# Designing a minibinder against ribosomal protein uS11

The target is small ribosomal subunit protein uS11 from Cutibacterium acnes.

Target sequence: MATAGHKGAPKTKVRRKEKKNVVAGQAHIKSTFNNTIIAITDPSGAVISWASAGTVGFKGSRKSTPFAAQMAAEAAGRRAMEHGMKRVDVFVKGPGSGRETAIRSLGAVGLEIGPISDVTPVPHNGCRPPKRRRV

Starting binder sequence: MLNMTNEELAVLLDTYTAVELMDLYEAVDMVVDELEEAGDEGLADLLRKVRNLKRQIYIEMDEAVRRFREDQ

This is the structural model for those sequences.
């Protein structure tokens, strides 16, 4: 490491923050007639953040509304951005009316939205990564 | 699954992918909602077990998030 120890934490380039902080991952949206759930993962499938209509305070039939989907997506998206997420490819499953709203809300909080796939049903490719085994 | 201890559930749920956990959480959450709405005293033990399962899935999802933070 060149110039280690100058000014304590050299913020300039000691760690190449700008490149190591480019995080691209996946947003998995499950939208049913009763609920909308969003999980944001890294490319290996590890969960970075998640939220649902229920976890943001909605109950019963209100969980299926576009507004509940908006709130859930905003919560998951903001938390992921706090951890460095910049861009997500979206994988959406289920027939619920909140799926489009969830996708828009992820973009509205600042995430770049990559390809969107409807993956119902989907085989789990790499869903058992050796790294996840440590959980 | 409903008769497992929390420790056994944690081991089992650790083998699930994020997508599988999301699917399971939604299904369990829907069952909880239905049992709560019905208010049937004869199903109180089932409701307790399903609520516990929902909680354990929630914990597993949050634990996965915590591990991501440790890797940063």

Every structure and every effect on binding described here is a computational prediction, not a measurement.

## The surface around target I37 and W50

Problem: The starting binder is the first template, meaning the best design so far. Does the change M22F, in its helix 2, leave binding increased, decreased or unchanged?

Solution: Predicted binding decreases. Binder M22 nestles against target H28, I29, I37, I38 and A39, whereas the F22 variant has no reliable bound position. A flexible methionine probably follows this surface better than a rigid ring can.

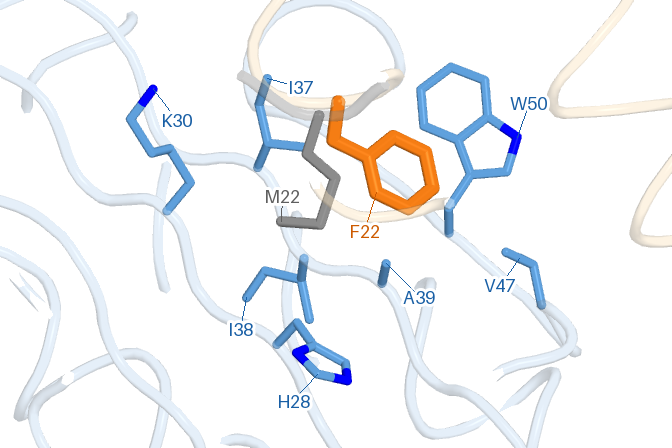
M22F near target H28, I37, I38 and A39, with the old side chain gray, the new one orange and target residues blue. These views use one predicted model apiece and draw its polar contacts as dashes; only those that persist from model to model count as bonds in the text.

Problem: Is the Y25F variant, also in helix 2, an improvement over the template?

Solution: No, it is predicted to be on par, so the template stays. Binder Y25 rests against target I37 and W50, while F25 keeps only I37. The binder shifts, and its M22 loses target I38. The hydroxyl seems dispensable when the ring remains.

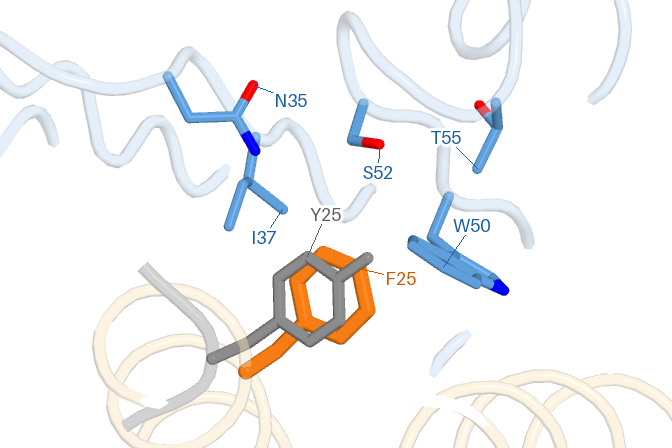
Y25F with target N35, I37 and W50.

Problem: What is your verdict on D62G in helix 3: a help, a hindrance or neither?

Solution: A predicted hindrance. Binder D62 hydrogen-bonds to target W50, and with glycine no dependable complex emerges. Losing that bond may be responsible, as may glycine's tendency to weaken helices.

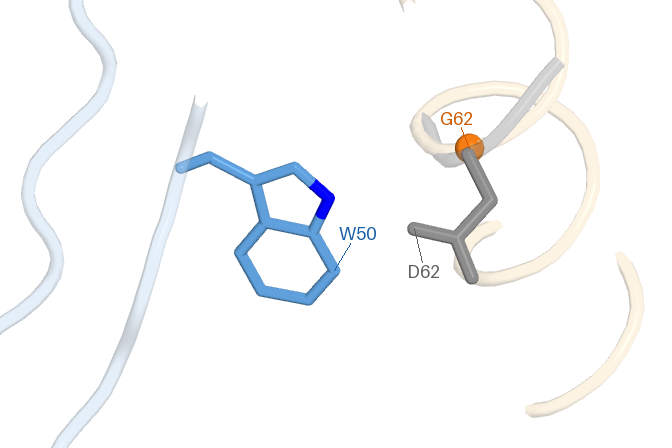
D62G beside target W50.

## The binder's loops and position 22

Problem: Assess how T17V, in the loop before helix 2, affects binding.

Solution: Modelled binding suffers. Binder T17 has no consistent target partner, so contacts do not explain why the variant's placement becomes uncertain. One possibility is that threonine's hydroxyl caps the start of helix 2, which valine cannot do.

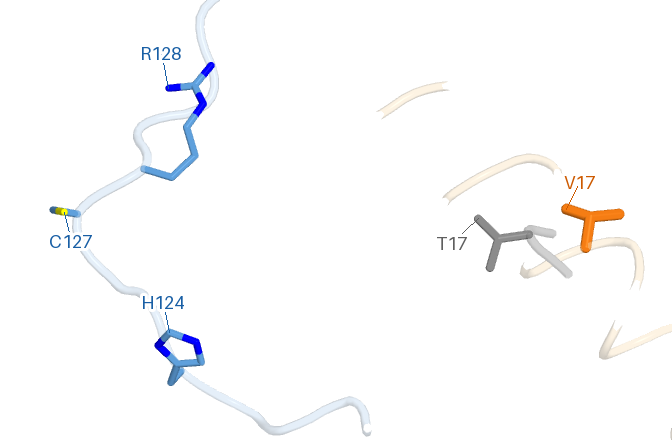
T17V with target H124, C127 and R128.

Problem: Would T17L tighten or loosen the grip on the target?

Solution: It is expected to loosen it. Again there is no steady contact to lose, yet the binder cannot be placed reliably. Both hydrophobic replacements fare worse despite their different sizes, which suggests a structural role for threonine.

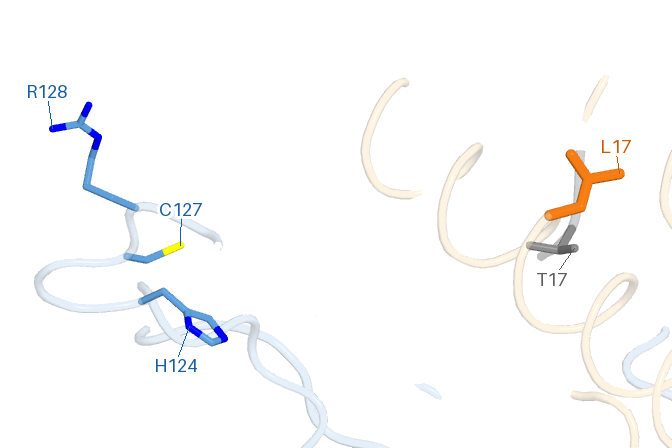
T17L with target H124, C127 and R128.

Problem: How would you characterise the impact of M22W on the bound state?

Solution: The computed bound state is destabilised. Methionine's broad contact around target H28 and I37 gives way to an ill-defined complex. Taken with M22F, this suggests the site accommodates bulky aromatics poorly.

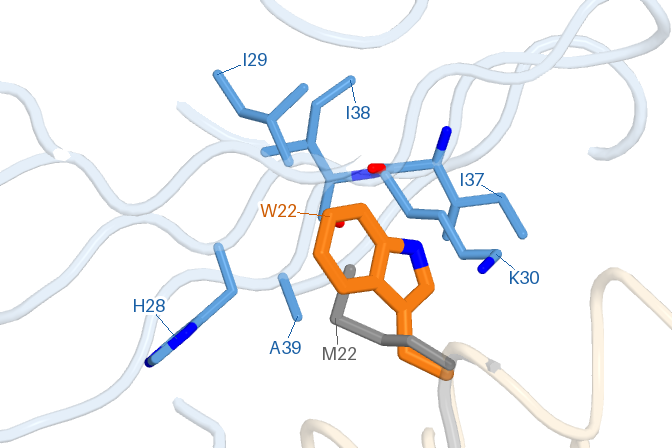
M22W laid onto the template's pose, with target H28, I29, I37, I38 and A39.

Problem: Classify binding after Q72L, at the binder's C-terminus, as increased, decreased or unchanged.

Solution: Decreased, in the prediction. Binder Q72 lies against target H83, but the leucine variant finds no convincing position. A polar side chain may better suit this probably exposed end. The starting binder remains the template.

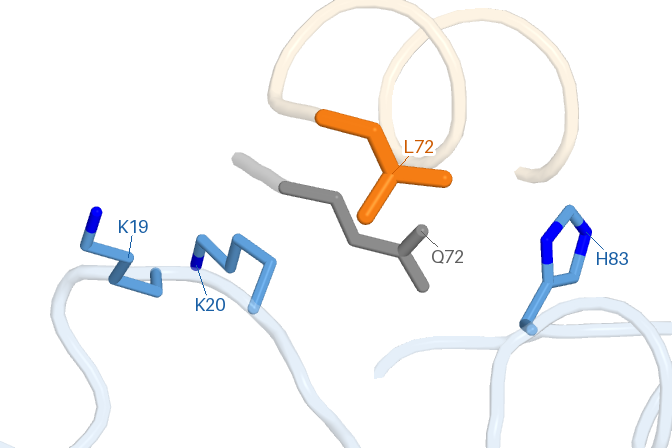
Q72L with target K19, K20 and H83.

## The binding faces of helices 2 and 3

Problem: Is the E26G variant, in helix 2, an improvement over the template?

Solution: Yes, a large predicted improvement, and it becomes the template. Binder E26 presses against target K30, T32 and I37 and hydrogen-bonds to T32, whereas G26 only grazes K30 and I37. The binder shifts: its D29 and D33 gain hydrogen bonds to target N34, and its F68 reaches target K20. Removing the side chain plausibly lets the helix settle into a better position, outweighing the lost bond.

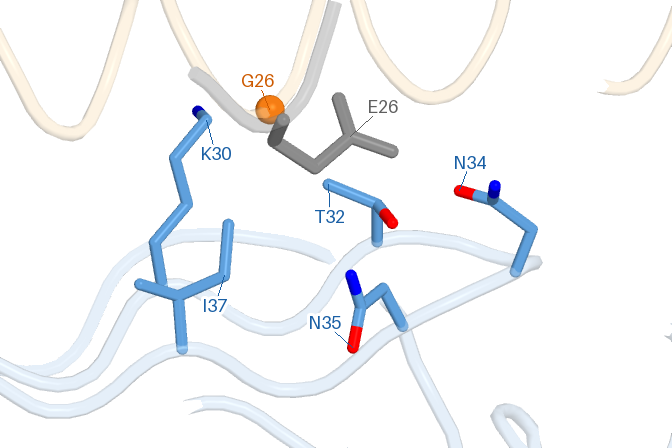
E26G with target K30, T32, N34 and I37.

Problem: Is D62F, in helix 3, a help, a hindrance or neither?

Solution: A major hindrance to predicted binding. Phenylalanine cannot keep aspartate's hydrogen bond to target W50, and the bound arrangement becomes uncertain. Since both glycine and a large ring fare worse, the polar interaction is probably what matters.

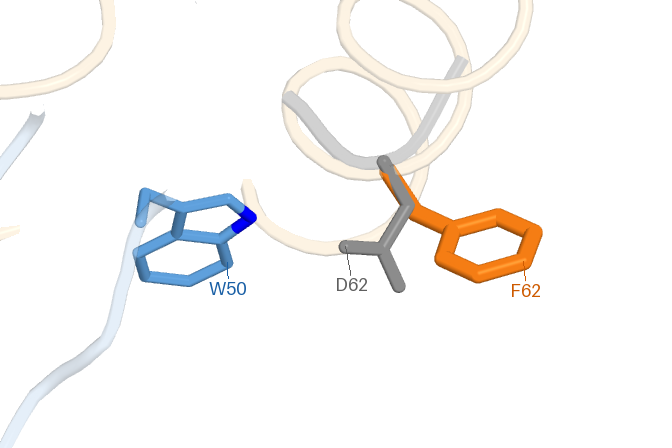
D62F beside target W50.

Problem: Assess how A18S, at the start of helix 2, affects binding.

Solution: Computed binding suffers. Binder A18 lightly brushes target T41, G45 and V47. S18 sits against V47, but binder A64 loses its own contact with that residue. A hydroxyl may be a poor match for this nonpolar neighbour.

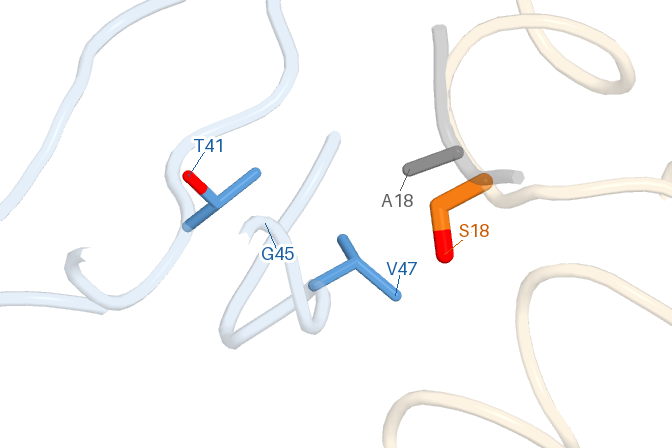
A18S with target T41, G45 and V47.

Problem: Would F68D, late in helix 3, tighten or loosen the grip?

Solution: It is predicted to loosen it greatly. Binder F68 lies against target K20, I48 and H83, while D68 merely skims V47. Binder V65 also loses target S49, and binder Q72 loses target K20. A short, charged side chain apparently cannot replace the ring's broad nonpolar surface.

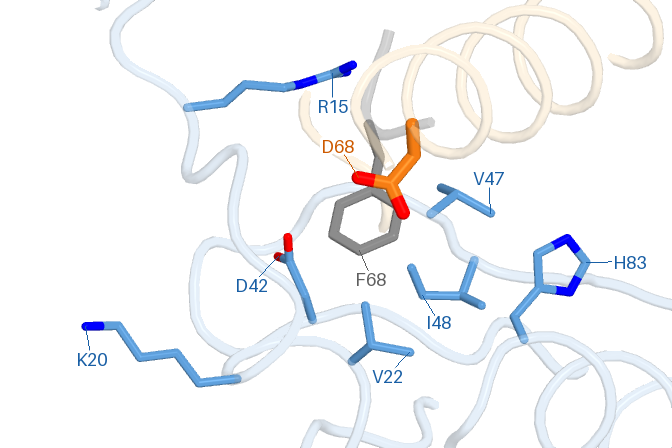
F68D with target K20, V47, I48 and H83.

Problem: What does M61A, in helix 3, do to the bound state?

Solution: The modelled bound state is strongly destabilised. Binder M61 leans on target W50, and with alanine no trustworthy arrangement appears. A methyl group is probably too short to cover the tryptophan ring.

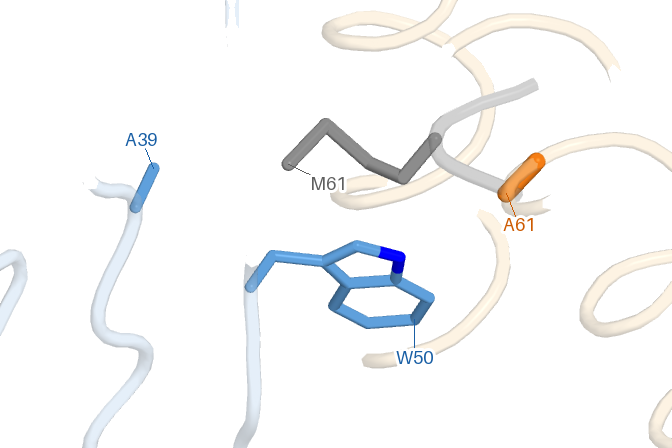
M61A with target A39 and W50.

## The patch around target V47

Problem: Classify binding after A64R, in helix 3, as increased, decreased or unchanged.

Solution: Predicted binding increases greatly, and the template becomes E26G/A64R. Both alanine and arginine contact target V47, and no new salt bridge appears, so the contacts do not explain the gain. Arginine's long aliphatic stem might cover V47 more fully.

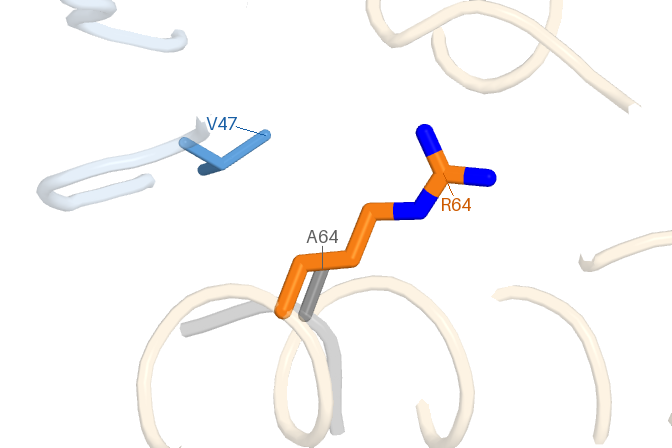
A64R beside target V47.

Problem: Is the A18V variant an improvement over the template?

Solution: Yes, a predicted improvement, and the change joins the template. Where alanine only brushes the surface, V18 fits against target T41 and V47, and binder M22 adds a contact with target K30. A little more nonpolar bulk seems to fill the space in a way serine does not.

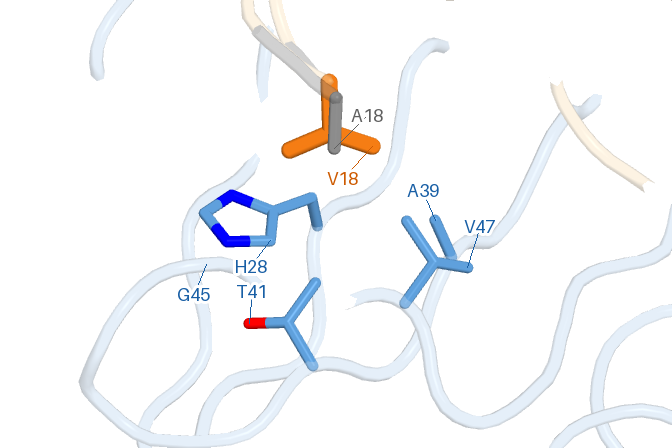
A18V with target T41, G45 and V47.

Problem: What is your verdict on V65P in helix 3: a help, a hindrance or neither?

Solution: A hindrance, by the prediction. Binder V65 touches target V47, I48 and S49, and proline gives up S49. Proline also lacks the backbone NH needed for helical hydrogen bonding, so it may distort helix 3.

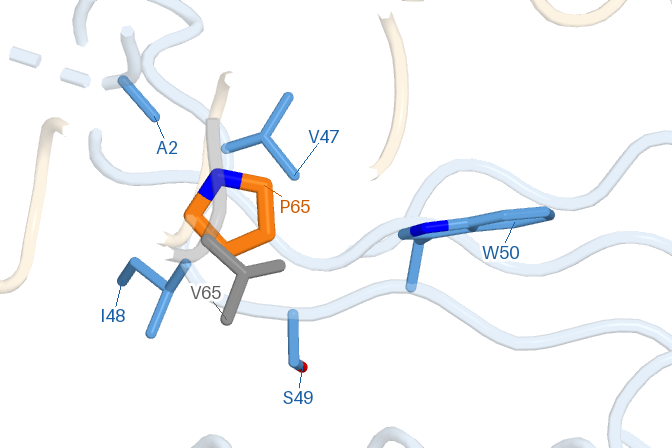
V65P with target V47, I48 and S49.

Problem: Assess how V18R affects binding.

Solution: Predicted binding suffers badly. R18 keeps target V47 but trades T41 for packing and a hydrogen bond with target H28. Meanwhile binder V19 loses H28, and binder M22 loses target I29 and I38. The long side chain appears to disturb its neighbours' packing, costing more than its new bond returns.

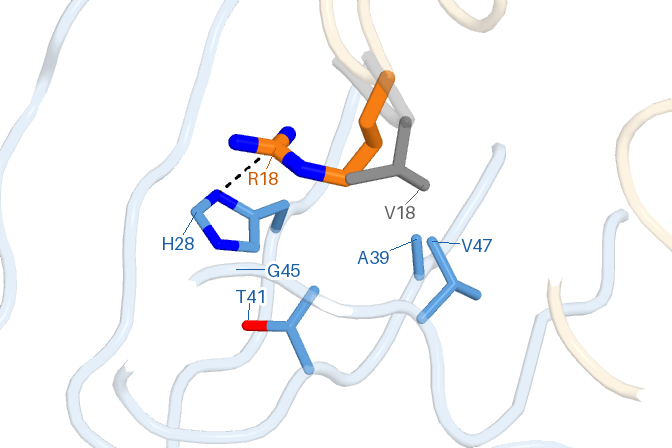
V18R with target H28, T41 and V47.

## The whole interface

The best design is A18V/E26G/A64R, which is predicted to bind far better than the start and has a confidently modelled interface.

Final binder sequence: MLNMTNEELAVLLDTYTVVELMDLYGAVDMVVDELEEAGDEGLADLLRKVRNLKRQIYIEMDERVRRFREDQ

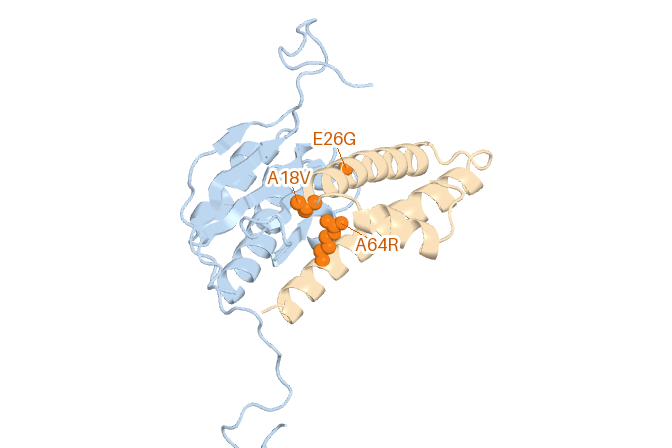
The final complex, with the target pale blue, the binder pale orange and side chains that differ from the start as orange spheres.

On binder helix 2, the predictions favor a compact hydrophobic residue at 18 against target T41 and V47, and flexible methionine at 22 across target H28, I29 and I37 to A39. Either tyrosine or phenylalanine serves at 25. Glycine is preferred to glutamate at 26, apparently letting binder D29 and D33 reach target N34. These aspartates also form salt bridges with target K63, as binder D23 does with target K30 and K93, though no variant tests them.

On helix 3, the predictions favor methionine at 61 and hydrogen-bonding aspartate at 62 for target W50, arginine at 64 and valine at 65 around target V47, and phenylalanine at 68 against target I48 and H83.

The binder changes they argue against are aromatics at 22, serine or arginine at 18, alanine at 61, glycine or phenylalanine at 62, proline at 65, aspartate at 68, and hydrophobic replacements for the polar loop residues T17 and Q72.